# Mutating a nanobody against a Yersinia ANR family regulator

The target is an ANR family transcriptional regulator from Yersinia intermedia.

Target sequence: MLKPVPEPRQESRQGSYPRMAALAAMQEQKGAWSEAAALWEHCAEIARLPQNLGWARCRADFCRRKYDLLTGRISV

Starting nanobody, numbered sequentially along the chain: EVQLVESGGGVVQPGGSLRLSCAASGSTPDNNLMAWYRQAPGKQRELVALIFSSGLKFSADSVKGRFTISRVNAKDTVYLQMNSLRPEDTALYYCYMLEPLVGGFAKYWGQGTLVTVSS

All structures and binding outcomes here come from computation rather than measurement.

Problem: What is the predicted effect of N31A in CDR1 and F52Y in CDR2 on complex formation with the target?

Solution: Complex formation is predicted to be about the same, so the starting nanobody remains the parent sequence. Alanine gives up the hydrogen bonds from binder N31 to target S34 and Y67. Tyrosine at 52 keeps the old ring's packing on target E35 and A38, leaves L39, and adds a hydrogen bond to S34. That new bond may offset some of the loss.

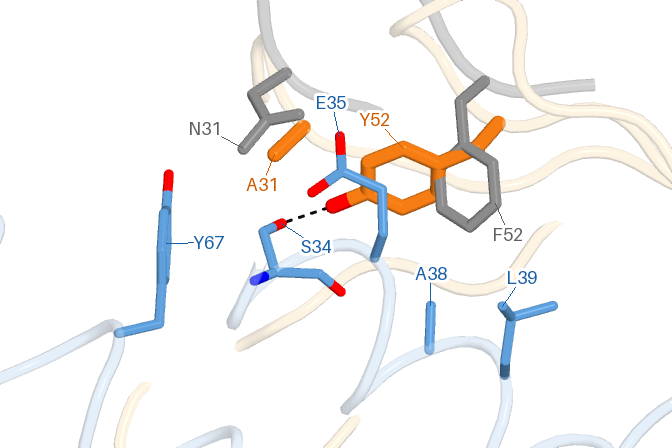
F52Y and N31A near target S34, E35, A38, L39 and Y67, with old side chains in gray, new ones in orange and target residues in blue. In every panel, a dashed line is a polar contact in that particular model; the discussion ignores those that don't recur across predictions.

Problem: Do S53V in CDR2 and P100V in CDR3 strengthen or weaken the complex?

Solution: They are predicted to strengthen it, and both enter the parent sequence. Binder P100 only grazes target S34, whereas valine rests against A38 and R64. A small branched side chain suits the methyl group of an alanine and the hydrocarbon stem of an arginine. Position 53 makes no lasting contact before or after, so V100 is the likelier contributor, although the two are not tested separately.

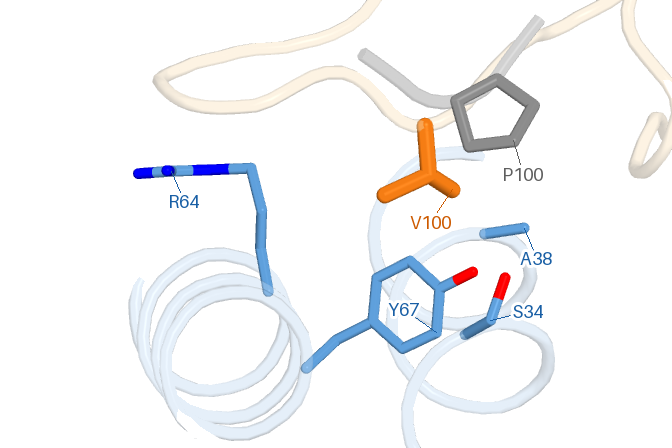
P100V beside target S34, A38, R64 and Y67.

Problem: Evaluate F52V, F58Y and S59R, all in CDR2: better binder, worse binder, or equivalent?

Solution: A better binder, by prediction, and all three are carried forward. Binder Y58 keeps the ring against target R19, M20 and L23 and adds a hydrogen bond to S16. The smaller V52 still meets target E35 and L39, while binder L33 picks up the contact with A38. Position 59 bonds to target R19 through the backbone both before and after. The added hydroxyl and the trimmed bulk could each help.

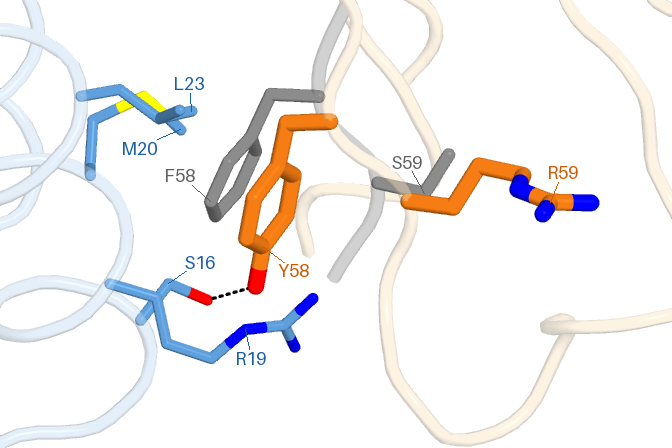
F58Y and S59R with target S16, R19, M20 and L23.

Problem: Would V52R in CDR2 and V100I in CDR3 help or hurt the interaction?

Solution: They are expected to hurt, and neither is kept. Binder R52 forms a salt bridge with target E35 and a hydrogen bond to the S34 backbone, but loses valine's packing on L39. Binder S54 also loses its backbone bond to E35, and I100 trades target A37 for S34. The larger side chains may disturb the existing fit by more than a salt bridge can repay.

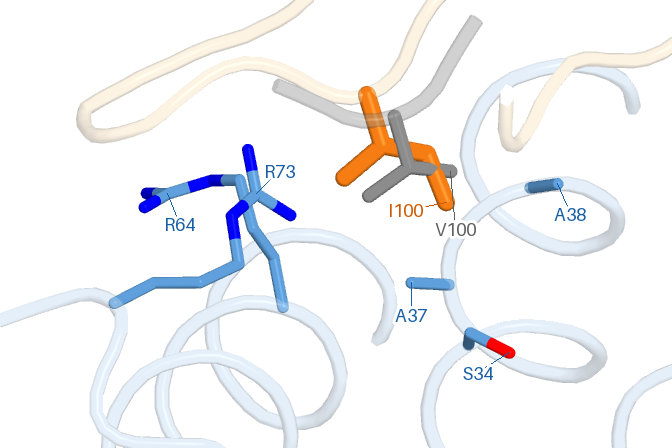
V100I among target S34, A37, A38, R64 and R73.

Problem: Would L33I in CDR1, with L50I and R59G in CDR2, hurt how this binder sticks to the target?

Solution: Yes, they are predicted to hurt, so the parent sequence stands. Binder I50 meets target M20 and H42 just as leucine does, but I33 no longer reaches target L39. G59 loses the backbone hydrogen bond to target R19. Glycine has the atoms for that bond, so its flexibility may be letting the backbone drift.

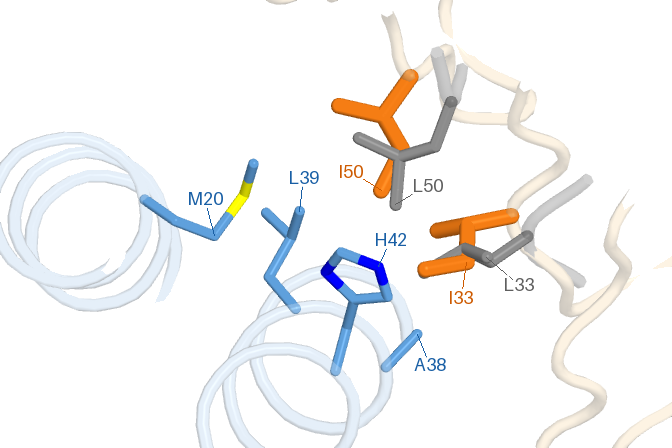
L50I and L33I near target M20, A38, L39 and H42.

Problem: How are S54D and K57R, both in CDR2, predicted to affect complex formation?

Solution: Complex formation is predicted to be disfavored, and both are dropped. Binder S54 hydrogen bonds to target E35 through its side chain and backbone. Aspartate bonds to target Q27 instead and places a negative charge beside E35, making repulsion a likely cause. Position 57 only brushes target L23 with either side chain.

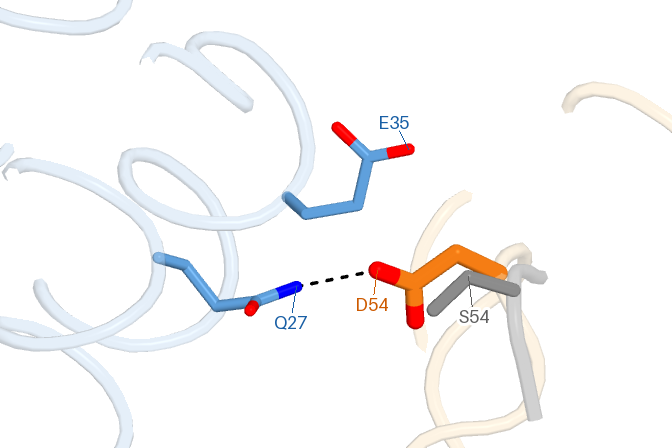
S54D next to target Q27 and E35.

Problem: Does L56N in CDR2, combined with L98H and K107M in CDR3, strengthen or weaken the complex?

Solution: It weakens the modelled complex greatly, and the design is set aside. In the parent sequence, L56 lies against target L23, M26 and Q27, L98 against A38, E41 and H42, and K107 forms salt bridges with E41 and E45. The mutant cannot be placed reliably on the target, so its contacts are unknown. Making both leucines polar while removing the charge plausibly costs too much at once.

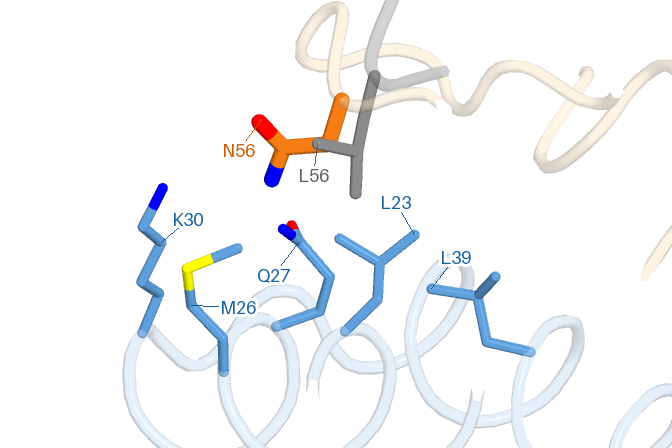
L56N with target L23, M26, Q27, K30 and L39.

Problem: Is the design with V102I and K107R in CDR3 a better binder, a worse binder, or equivalent?

Solution: Equivalent in the prediction, leaving the parent sequence unchanged. Binder I102 leans on target R73 as valine does, and R107 preserves the salt bridges to target E41 and E45. This acidic pair appears to accept either long, positive side chain.

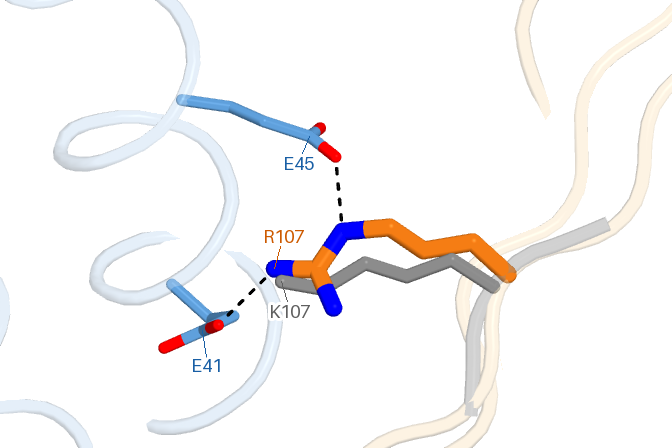
K107R beside target E41 and E45.

Problem: Would N31A in CDR1 and F105L in CDR3 help or hurt the interaction?

Solution: They are predicted to hurt badly and are not kept. Binder F105 spans target A37, E41, A60 and R64, while leucine reaches only E41 and R64. A31 also loses the hydrogen bond and packing with target Y67. Since N31A is tolerated alongside F52Y, suspicion falls on the missing ring, though that tyrosine may have masked a cost.

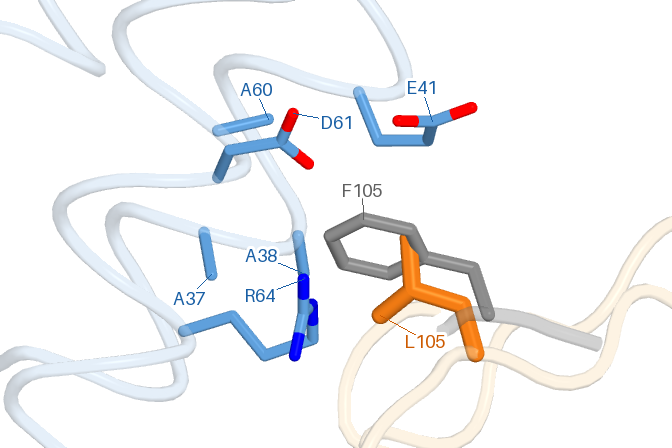
F105L among target A37, E41, A60 and R64.

Problem: Would V52I and S54G in CDR2, plus Y96V in CDR3, hurt how the nanobody sticks?

Solution: Yes, predicted binding falls sharply, and the parent sequence stays. Binder G54 loses serine's hydrogen bonds to target E35, V96 scarcely reaches the target H42 that tyrosine rests on, and I52 keeps E35 but leaves L39. Every mutation removes something, so the blame cannot be placed on just one.

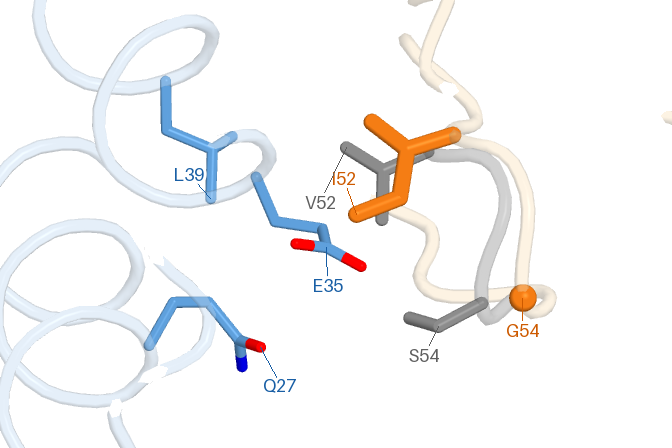
V52I and S54G near target Q27, E35 and L39.

Problem: What do you predict for complex formation with L98Q and V100I in CDR3?

Solution: It is predicted to be strongly disfavored, so both are discarded. Binder Q98 keeps target E41 but loses A38 and H42, suggesting that a polar amide is a poor substitute for leucine here. I100 leaves target A37 and A38, touching Y67 and making a backbone bond to R73, while binder N31 loses its hold on Y67. Both designs containing V100I fare worse, though neither isolates it.

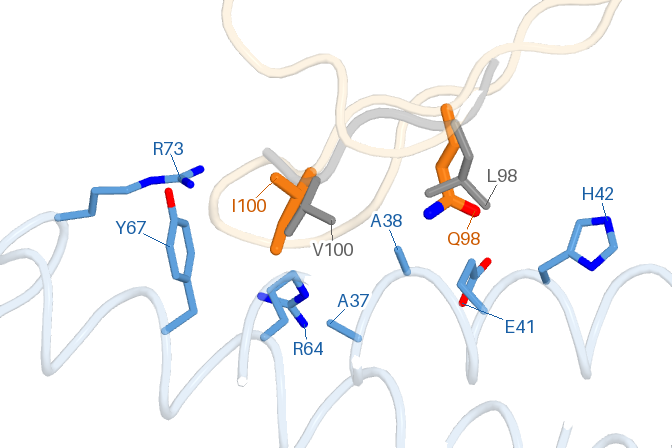
V100I and L98Q with target A37, A38, E41, H42, R64, Y67 and R73.

Problem: Do N31F in CDR1 and V100F in CDR3 strengthen or weaken the complex?

Solution: They weaken it severely in the prediction, and neither is adopted. Binder F31 cannot make asparagine's hydrogen bond to target Y67 and finds no stable partner. F100 spreads over target S34, A37, R64 and Y67 but loses A38. Its wider reach may not suit this spot, or may simply fail to cover the loss at 31.

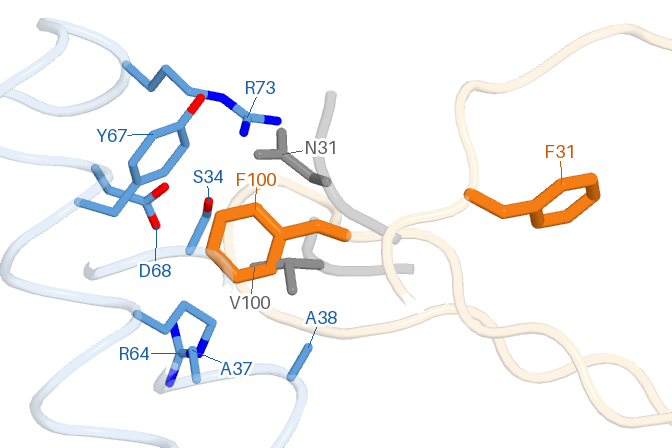
V100F and N31F near target S34, A37, A38, R64 and Y67.

Problem: Evaluate V53A and K57R in CDR2 with F105L in CDR3: better, worse, or equivalent?

Solution: A far worse predicted binder, so the parent sequence holds. Positions 53 and 57 have little to do with the target before or after. Binder L105 retains only target E41, losing A37, A60 and R64, and binder V100 also slips off R64. This second steep drop with F105L, in different company, supports a need for the broad aromatic ring.

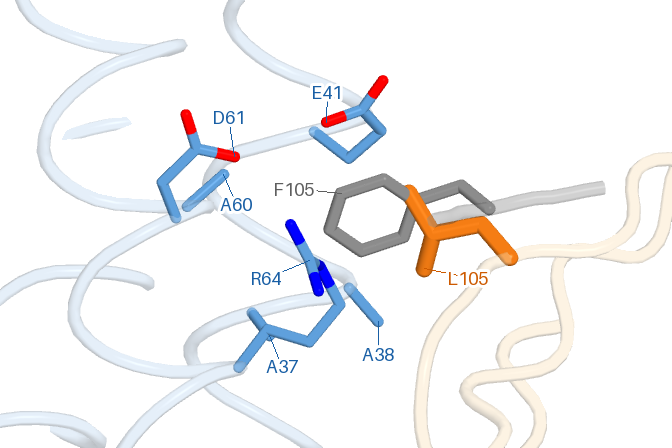
F105L beside target A37, E41, A60 and R64.

Problem: Would P29N in CDR1 and L98I in CDR3 help or hurt the interaction?

Solution: They are expected to help, and both join the parent sequence. Binder I98 stays against target E41 and H42 while giving up A38, and position 29 has no persistent contact in either form. Binder Y58 now packs against target S16 instead of hydrogen bonding to it. These contacts do not explain the gain.

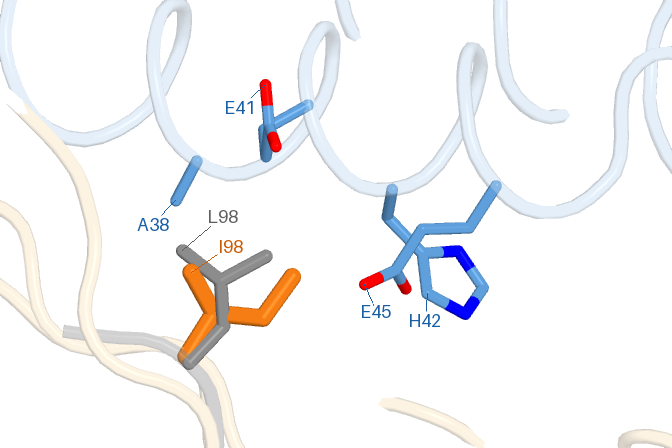
L98I with target A38, E41, H42 and E45.

Problem: Would N31S and L33F in CDR1, with I98V in CDR3, hurt how this binder sticks?

Solution: Yes, they are predicted to hurt a great deal, and none is kept. Binder S31 falls short of asparagine's hydrogen bonds to target S34 and Y67, and V98 exchanges target E41 and H42 for A38. F33 gains target H42, but binder L47 and L50 lose it, so the ring may be displacing its neighbors.

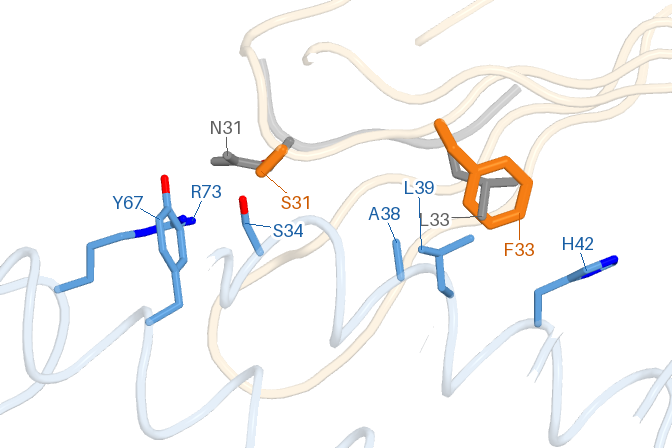
L33F and N31S near target S34, A38, L39, H42 and Y67.

Problem: What is the predicted outcome of N31P in CDR1 and V52R in CDR2 for complex formation?

Solution: Complex formation is predicted to be heavily disfavored, and the parent sequence is retained. Binder P31 loses the bonds to target S34 and Y67. R52 again forms a salt bridge with target E35, and again binder S54 loses its backbone bond there and binder L56 comes away from target M26. The repetition suggests that arginine unsettles the rest of CDR2.

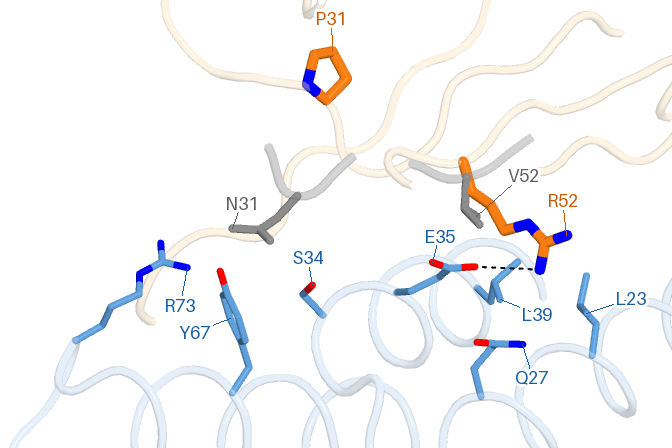
V52R and N31P among target S34, E35, L39 and Y67.

Problem: Does L33D in CDR1, together with G103D and F105I in CDR3, strengthen or weaken the complex?

Solution: It is computed to weaken the complex drastically, and the design is dropped. No dependable bound arrangement emerges, so the clues come from the parent sequence. D33 puts a charge where leucine meets the nonpolar target A38 and L39, and I105 removes the ring lying across target A37, E41, A60 and R64. D103 adds an acid where glycine skims target R64 and D68. Any of these could contribute.

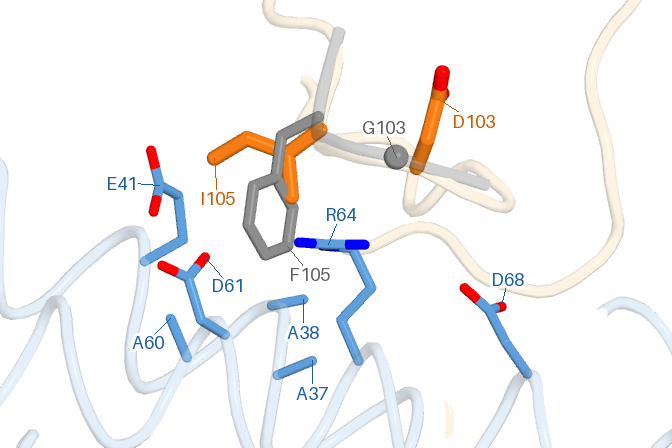
F105I and G103D, laid onto the pose of the parent sequence, near target A37, E41, A60, R64 and D68.

Problem: Do Y58R in CDR2 and I98V in CDR3 give a better binder, a worse binder, or an equivalent one?

Solution: A much worse binder, by prediction, and neither is carried forward. Binder Y58 covers target S16, R19, M20 and L23, whereas arginine keeps only L23, perhaps repelled by R19. Binder R59 loses its backbone bond to R19 too. V98 again fails to reach target H42, which suggests that valine is too short.

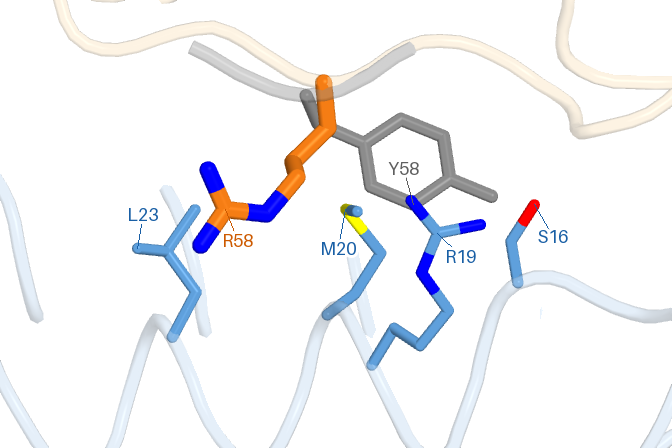
Y58R beside target S16, R19, M20 and L23.

The best design overall carries P29N, F52V, S53V, F58Y, S59R, L98I and P100V. It is predicted to bind far better than the starting nanobody, with a confidently modelled interface.

Final sequence: EVQLVESGGGVVQPGGSLRLSCAASGSTNDNNLMAWYRQAPGKQRELVALIVVSGLKYRADSVKGRFTISRVNAKDTVYLQMNSLRPEDTALYYCYMIEVLVGGFAKYWGQGTLVTVSS

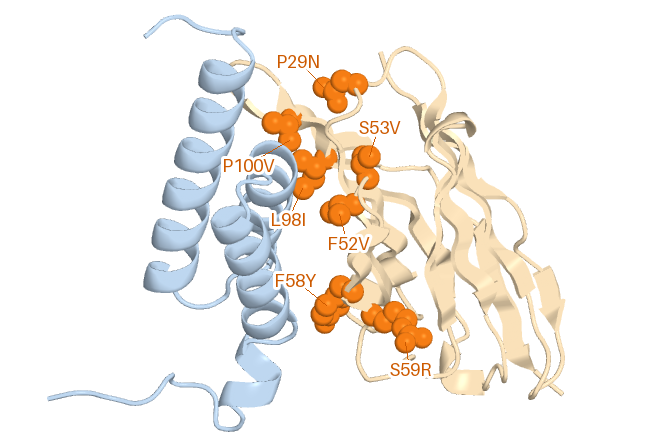
The whole final complex, with the target in pale blue, the binder in pale orange and side chains that differ from the start as orange spheres.

Against this largely helical surface, the predictions favor aromatic rings at two places: binder position 58, over target S16, R19, M20 and L23, and position 105, across target A37, E41, A60 and R64. Elsewhere they favor moderately sized aliphatic side chains. Binder L33, V52 and V100 gather around target A38 and L39, binder L50 and I98 meet target H42 alongside the binder's Y96, and binder L56 lies on target L23, M26 and Q27.

The favored polar partners are binder N31 for target S34 and Y67, binder S54 for target E35, the backbone at binder position 59 for target R19, and lysine or arginine at 107 for target E41 and E45.

Because the mutations come in groups, the warnings are inferences. The predictions lean against acids at binder positions 33 and 54, arginine at 52 or 58, glycine at 54 or 59, polar or shorter side chains at 98, side chains bulkier than valine at 100, and losing the ring at 105.